# Mutations in a minibinder against a bacterial plasmid stabilization protein

The target was a bacterial plasmid stabilization protein.

Target sequence: MTDMTNKVRFAKEATIEFRESVNFYELKAKGLGLKLTNEIDSTIERIKLNFDLYPRVVENIRKIQVNKFPYSLFYEIENDTLIILRIFHNKRKPIDW

Starting binder sequence: SDEFREMAKTFLKAAQQSPSEKARREAEEIARTSKSPMEAFLRLFLLAFENVDILEAFFELRDEEREARQ

This is the structural model for those sequences.
């Protein structure tokens, strides 16, 4: 049995993107930012259940779509920690790196 | 609504675990002075941006809450 923790860490860019996206949707309509927060939470849960399920985009970085919103999470696993690298609007930047 | 209130409560719990006394005091002030659950959520969410340990603790608490509801 492993003694690993299921810790989640956020890169600086991801924390900024998280804040900006939630603020953007909450300004659009009451409760949309809250819904986005819940969907990001659910997306992180999906990663923790099956971290290898979602496709790599470069090296060890993987991408998963946030349900109901046009955002993707970019993540990696490092020393049994889930690291959220980006929370990225699908249309704002190309996925090509 | 109940969704804002529950989310705000989890962010508050996360902030209360912060090693920063300043962050803990700010979170308590937000809880005391917010006029609605929505206001509390937004203010606590912003505090978590300024103190990333709060954001990380929030997701750990959400996991614990989901496990408790099983």
């Amino acid at each position: 049995m492993t003694d690993m923790t299921n810790k989640v860490r956020f890169a600086k860019e991801a924390t900024i993107e998280f804040r900006e996206s939630v603020n953007f949707y909450e300004l659009k309509a009451k409760g949309l930012g809250l819904k986005l927060t819940n969907e990001i939470d659910s997306t992180i849960e999906r990663i923790k259940l099956n971290f290898d399920l979602y496709p790599r985009v470069v090296e060890n970085i993987r991408k998963i779509q946030v349900n109901k919103f046009p955002y993707s999470l970019f993540y990696e696993i490092e020393n049994d920690t889930l690291i959220i690298l980006r929370i990225f609007h699908n249309k704002r930047k190309p996925i090509d790196w | 609504s109940d969704e804002f209130r529950e989310m705000a409560k989890t962010f508050l719990k996360a902030a209360q675990q912060s090693p920063s006394e300043k962050a803990r005091r700010e979170a308590e002030e937000i809880a005391r002075t917010s006029k609605s659950p929505m206001e509390a959520f937004l203010r606590l969410f912003l505090l978590a941006f300024e103190n990333v340990d709060i954001l990380e603790a929030f997701f750990e608490l959400r996991d614990e809450e989901r496990e408790a509801r099983q």

All the structures and outcomes that follow were predicted by a structural model and, however plausible, have not been checked by experiment.

## D63Q

The first mutant, D63Q in binder helix 4, was superior to the starting design by the score and became the running best. Asp63 had formed a salt bridge with the target's Lys48, whereas the neutral glutamine rested against the target's Asn6. Nearby, binder Glu60 gained packing and a backbone hydrogen bond with that same asparagine, and binder Phe59 reached target Ile40. Together, these additions may have outweighed the lost charge pair.

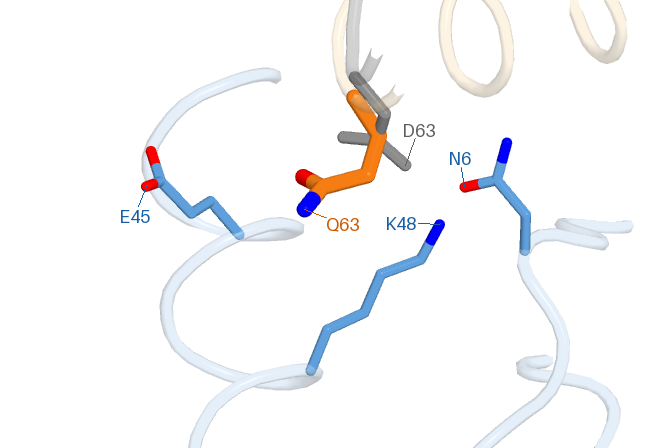
D63Q is shown with the old side chain in gray, the new one in orange, and target residues Asn6, Glu45 and Lys48 in blue. Dashes in these pictures mark polar contacts in a single prediction; the description keeps to bonds found in a majority of the models.

## E67R

One turn farther along helix 4, E67R left computed binding about where it was. Glu67 had no steady partner on the target. The arginine only grazed target Asn6, while binder Gln63 lost its contact with that residue. Reversing a charge at the fringe of the interface seemed to matter little, and the glutamate stayed.

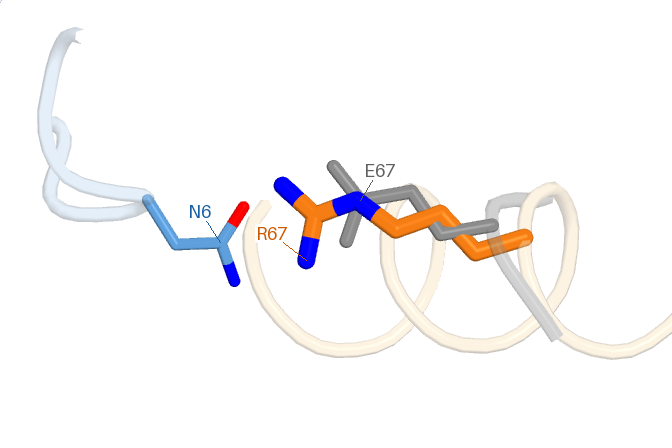
E67R is shown beside the target's Asn6.

## R62A

With R62A, also in helix 4, computed binding went down sharply. Arg62 had hydrogen-bonded to the target's Asn38 and lain against its Asp41, forming a salt bridge there. A methyl group can supply neither polar interaction, which probably accounted for the drop. The mutant could not be placed reliably on the target, so there were no new contacts to interpret.

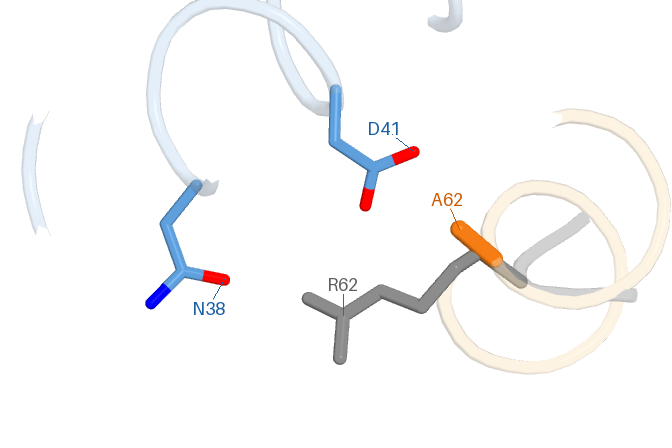
R62A is laid onto the earlier design's pose, with target Asn38 and Asp41.

## M7H

Over in helix 1, M7H was level with the running best by the score. Met7 had nestled against Leu34, Thr37 and Asn38 on a target helix. Histidine kept the leucine contact, gave up the threonine and made a hydrogen bond to the asparagine. Trading some packing for a polar bond appeared to be an even exchange, and methionine was retained.

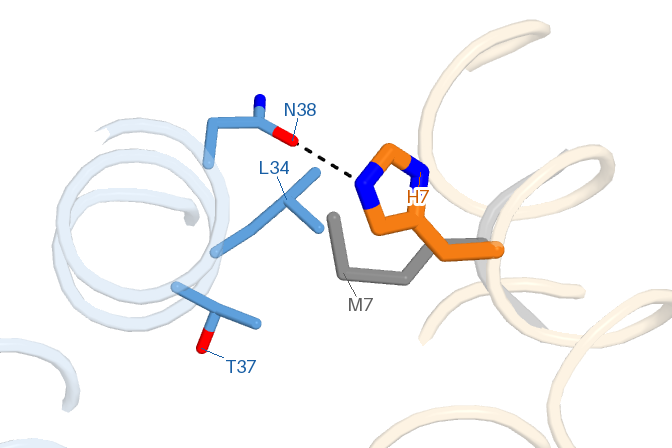
M7H is shown with target residues Leu34, Thr37 and Asn38.

## F59A

The F59A mutant was far inferior by the score. From helix 4, the ring of Phe59 had touched the target's Phe10, Phe18, Ile40, Asp41 and Ile44, a largely hydrophobic patch where strand and helical residues met. With alanine, the position of the binder became uncertain. Removing the ring most likely took away a central anchor.

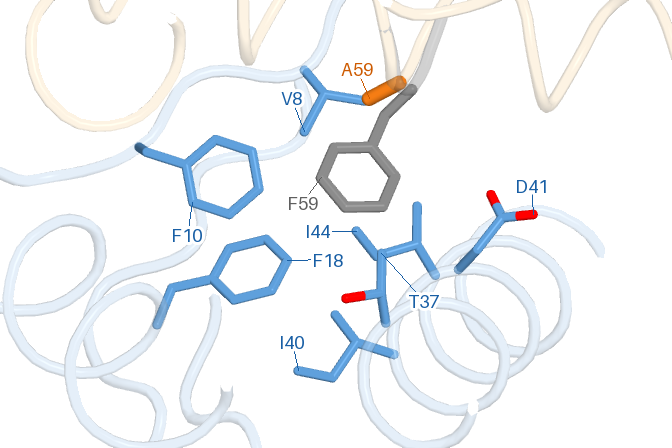
F59A is laid onto the earlier design's pose, among target residues including Phe10, Phe18, Ile40 and Ile44.

## E60L

At the next position in helix 4, E60L made no real difference to computed binding and was not kept. Glu60 had contacted the target's loop residues Asn6 and Lys7, with a backbone hydrogen bond to the former. Leucine retained only the packing against that asparagine. Binder Gln63, meanwhile, left target Asn6 and hydrogen-bonded to target Lys48, perhaps making up the difference.

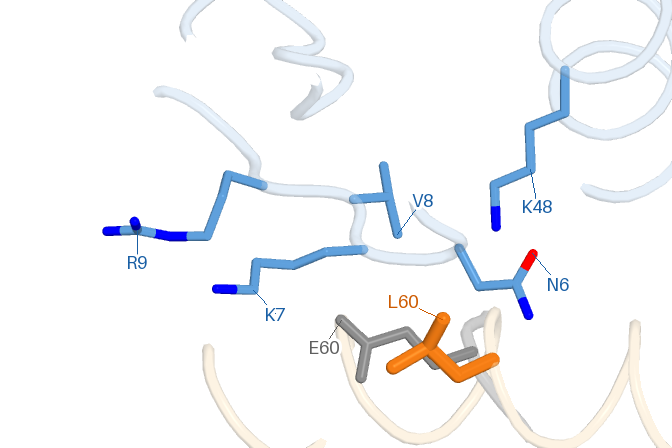
E60L is shown with the target's Asn6, Lys7, Val8, Arg9 and Lys48.

## R62N

Back at binder position 62, R62N sent computed binding steeply down. Where arginine had engaged the target's Asn38 and Asp41, the asparagine mutant gave no trustworthy arrangement of the complex. Asparagine can form hydrogen bonds, but it is short and uncharged. Taken with the alanine result, this suggested that the site needed the reach of arginine, its positive charge, or both.

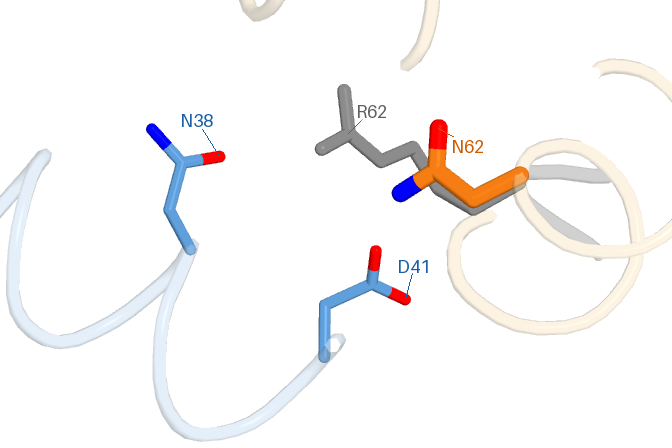
R62N is shown with target residues Asn38 and Asp41.

## F59V

F59V was inferior to the running best by the score. Valine still touched the target's Phe10 and Ile44, but missed its Phe18, Ile40 and Asp41. The neighbors also rearranged: binder Glu60 left target Asn6 and Lys7 for a salt bridge with target Lys48, to which binder Gln63 hydrogen-bonded as well. The penalty was milder than with alanine, as though a small hydrophobic side chain could do part of the ring's job.

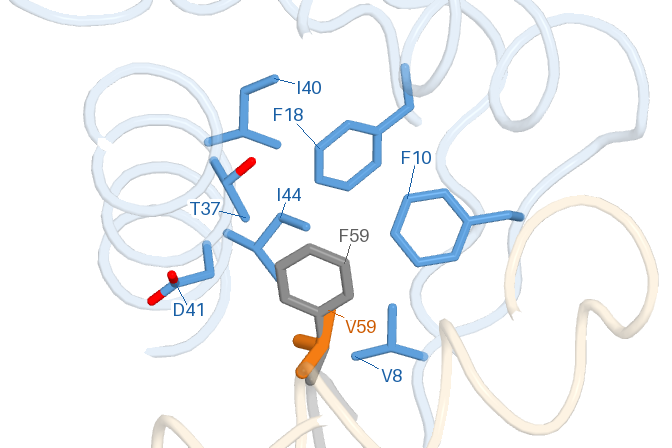
F59V is shown among target residues including Phe10, Phe18, Ile40, Asp41 and Ile44.

## L55Y

Computed binding went a long way down with L55Y in helix 4. Leu55 had sat against two target rings, Phe10 and Phe18. Tyrosine kept the second, but touched target Thr15 in place of the first. Its longer, rigid side chain and polar hydroxyl may have been a poor fit for a hydrophobic spot that leucine already filled.

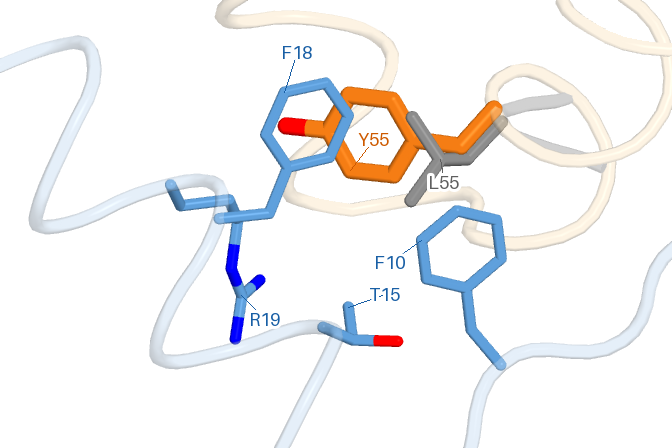
L55Y is shown with the target's Phe10, Thr15, Phe18 and Arg19.

## E56H

Next door, E56H proved greatly inferior by the score. Glu56 had lain along Arg9 of the target's strand, formed a salt bridge with it and hydrogen-bonded to the backbone of target Phe10. Histidine preserved everything except the salt bridge, which pointed to the negative charge as the important feature. Other losses may have contributed: binder Phe59 let go of target Ile40, and binder Glu60 lost its backbone bond to target Asn6 and its contact with target Lys7.

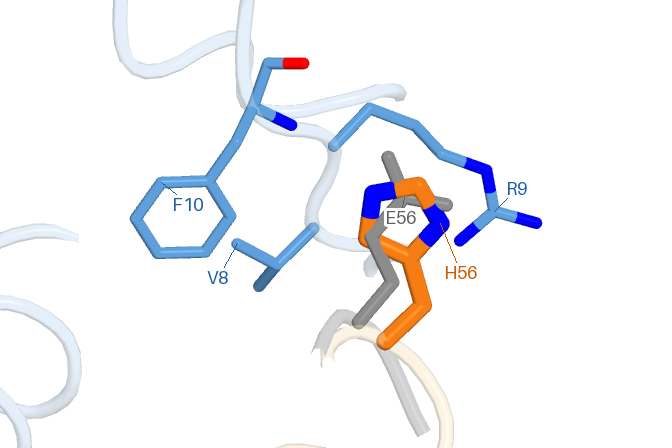
E56H is shown beside target residues Val8, Arg9 and Phe10.

## F49W

In helix 3, F49W drove computed binding down by a wide margin. Phe49 had rested on Thr15, Phe18 and Arg19 of a target helix. Tryptophan kept the threonine and arginine, but exchanged target Phe18 for target Ile16. The bulkier ring system probably could not settle into the same aromatic contact. The running best still carried D63Q alone.

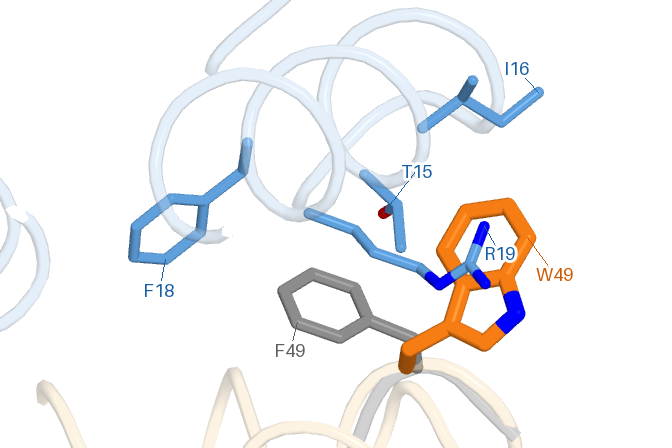
F49W is shown with the target's Thr15, Ile16, Phe18 and Arg19.

## F41A

F41A, also in helix 3, was far superior by the score and joined D63Q in the running best. Phenylalanine and alanine both touched the target's Leu34, so the local contact did not explain the gain.

The differences lay elsewhere. In helix 1, binder Glu3 acquired a salt bridge to target Lys35 and a hydrogen bond to target Asn38, while binder Met38 swapped target Glu26 for Gly31. Binder Phe58 lost target Thr37, and binder Glu60 lost its backbone bond to target Asn6. One reading was that removing the large ring let the binder seat itself differently, bringing helix 1 within reach of new polar partners.

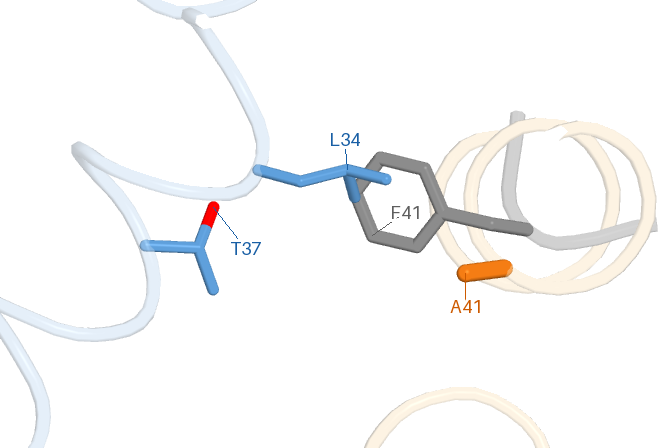
F41A is shown with target residues Leu34 and Thr37.

## A57R

Against this new running best, A57R in helix 4 left computed binding essentially unchanged. Neither alanine nor arginine made lasting contact with the target, although binder Glu60 picked up packing against target Asn6. The added charge apparently had no partner to engage, and the mutation was not carried forward.

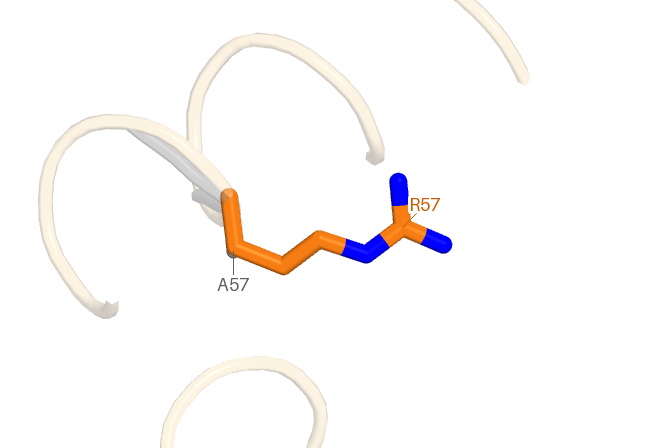
A57R is shown with no target residue close enough to be drawn.

## E67R, revisited

E67R, now made alongside F41A, again came out about even by the score. Glu67 had just brushed the target's Asn6, whereas arginine hydrogen-bonded to it, and binder Phe45 gained a contact with target Thr37. A hydrogen bond at the rim of an interface competes with water, which may be why this one added so little. Glu67 remained.

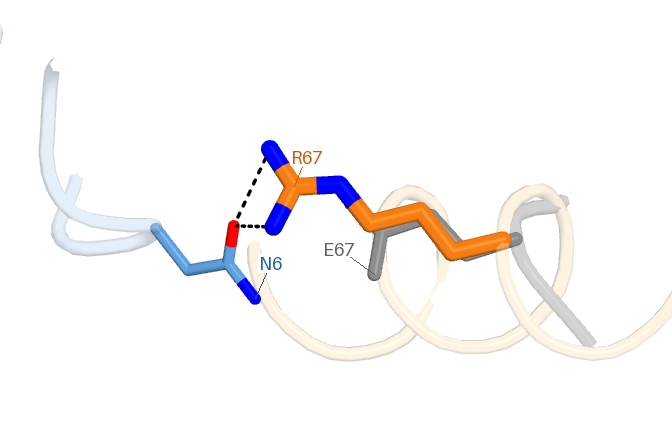
E67R is shown next to target residue Asn6.

## Q63E

Computed binding held steady with Q63E, so glutamine was kept. In this background Gln63 had leaned on the target's Lys48, while glutamate lay against its Asn6 instead. Since restoring a negative charge cost nothing evident, the earlier advantage of glutamine over aspartate may have owed more to length than to neutrality, although the two comparisons used different backgrounds.

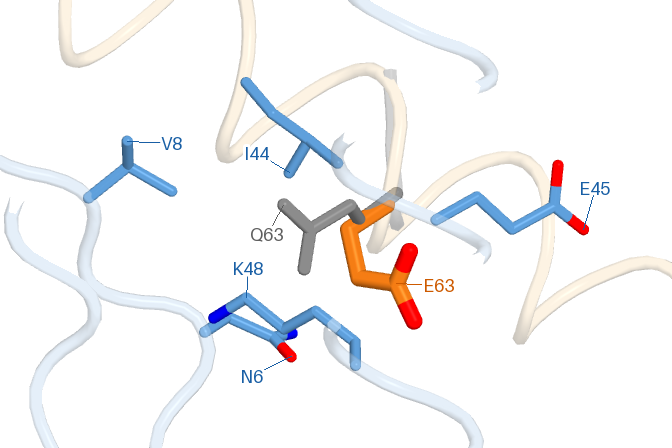
Q63E is shown with the target's Asn6, Val8, Ile44, Glu45 and Lys48.

## M7F

By the score, M7F in helix 1 was inferior to the running best. Phenylalanine touched the same target residues as methionine: Leu34, Thr37 and Asn38. However, binder Glu3 lost its hydrogen bond to that asparagine, and binder Met38 lost target Gly31. Binder Phe45 gained target Leu34 and Thr37, and binder Phe49 traded target Thr15 for Val22. Histidine had been tolerated earlier, so the larger, nonpolar ring may have been what disturbed the fit.

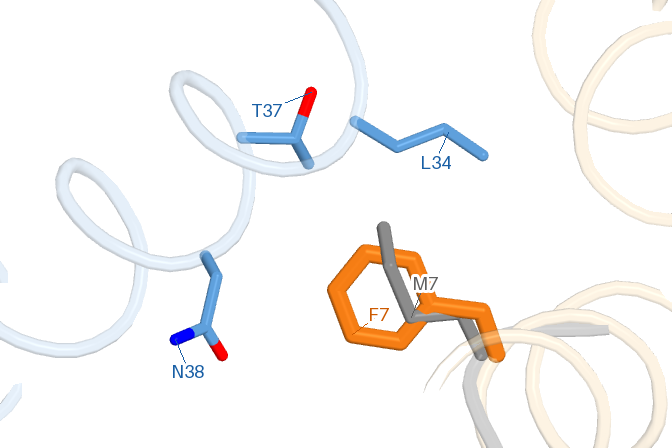
M7F is shown against target residues Leu34, Thr37 and Asn38.

## F45L

With F45L in helix 3, computed binding went up, and the mutation was added to the running best. Phe45 had contacted the target's Phe18 and Val22, whereas leucine touched only the valine. One turn away, binder Phe49 moved from target Thr15 to Val22. That shift had also accompanied M7F, so it was not a sufficient explanation. A smaller hydrophobic side chain may have eased the packing between the helices, but the contacts did not settle the matter.

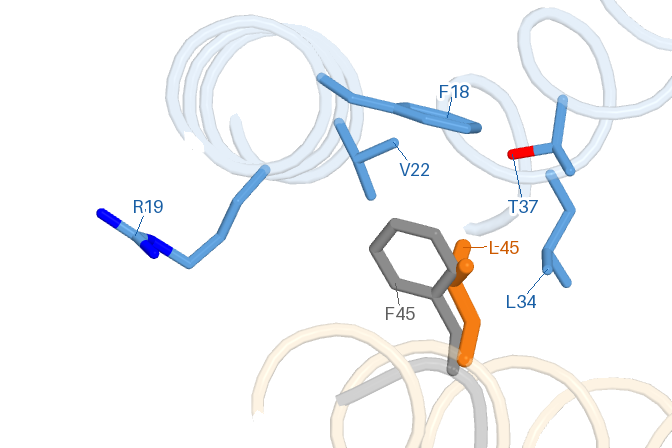
F45L is shown with the target's Phe18, Arg19, Val22, Leu34 and Thr37.

## R66H

The R66H mutant, in helix 4, roughly matched the running best by the score and was set aside. Arg66 had formed salt bridges with the target's Asp41 and Glu45. Histidine lay against both and hydrogen-bonded to the aspartate. Binder Gln63 also bonded to that aspartate and touched target Ile44, while binder Glu3 gained packing with target Asn38 and binder Glu56 lost packing with target Phe10. The new contacts plausibly compensated for the missing salt bridges.

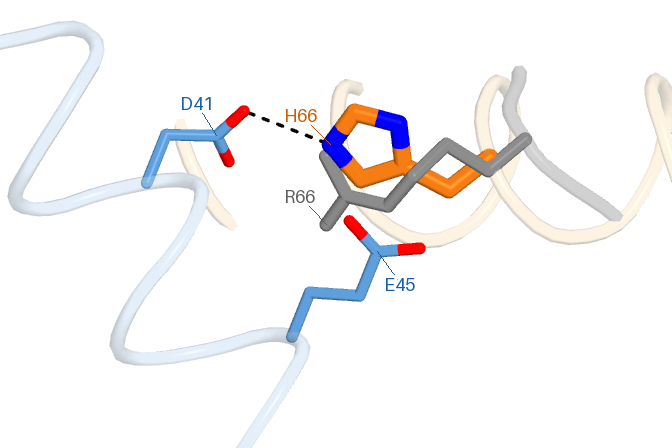
R66H is shown with target residues Asp41 and Glu45.

## L42S

L42S in helix 3 scarcely moved computed binding, and leucine stayed. Leu42 had rested against the target's Glu26 and Leu34, both of which the small, polar serine only skimmed. That packing seemed to contribute little, a reminder that a residue can touch the target without being an anchor.

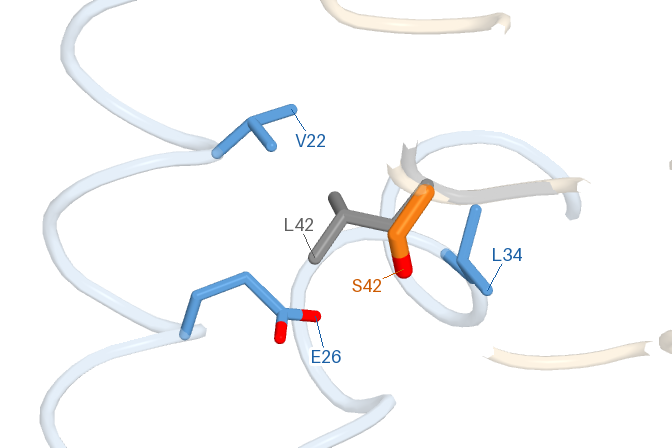
L42S is shown with the target's Val22, Glu26 and Leu34.

## D63Q, F41A and F45L together

The best design overall carried D63Q, F41A and F45L. It was far superior to the starting design by the score, and its interface was predicted with confidence.

Final binder sequence: SDEFREMAKTFLKAAQQSPSEKARREAEEIARTSKSPMEAALRLLLLAFENVDILEAFFELRQEEREARQ

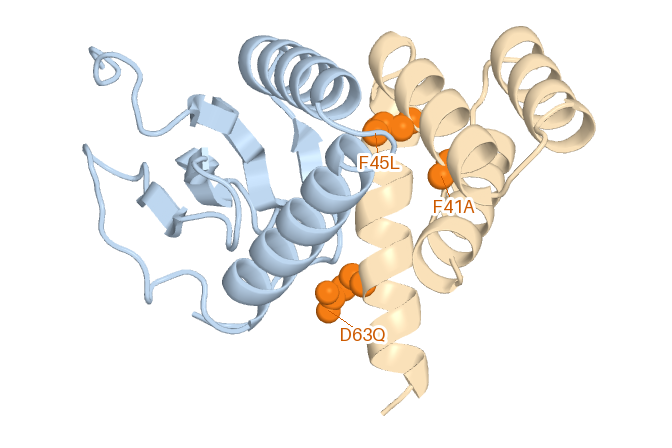
The whole final complex is shown with the target in pale blue, the binder in pale orange and the side chains changed by D63Q, F41A and F45L as orange spheres.

## What this target wanted from a binder

The predictions favored a closely fitted hydrophobic center. Binder Phe59 and Leu55 covered the target's Phe10 and Phe18, and binder Phe49 lay on the target's Phe18, Arg19 and Val22. Around that center, they favored two charged binder residues: Glu56 by the target's Arg9 and strand backbone, and Arg62 reaching the target's Asn38 and Asp41.

In binder helix 3, alanine at 41 and leucine at 45 were preferred to phenylalanine, and in helix 1, position 7 accepted methionine or histidine. Binder position 63 did better with glutamine than with aspartate, and glutamate later served about as well. Positions 42, 57, 60, 66 and 67 of the binder tolerated the substitutions tried.

For predicted binding, the changes to avoid in the binder were shrinking Phe59, putting bulkier rings at 7, 49 or 55, and giving up the charged side chains of Glu56 and Arg62.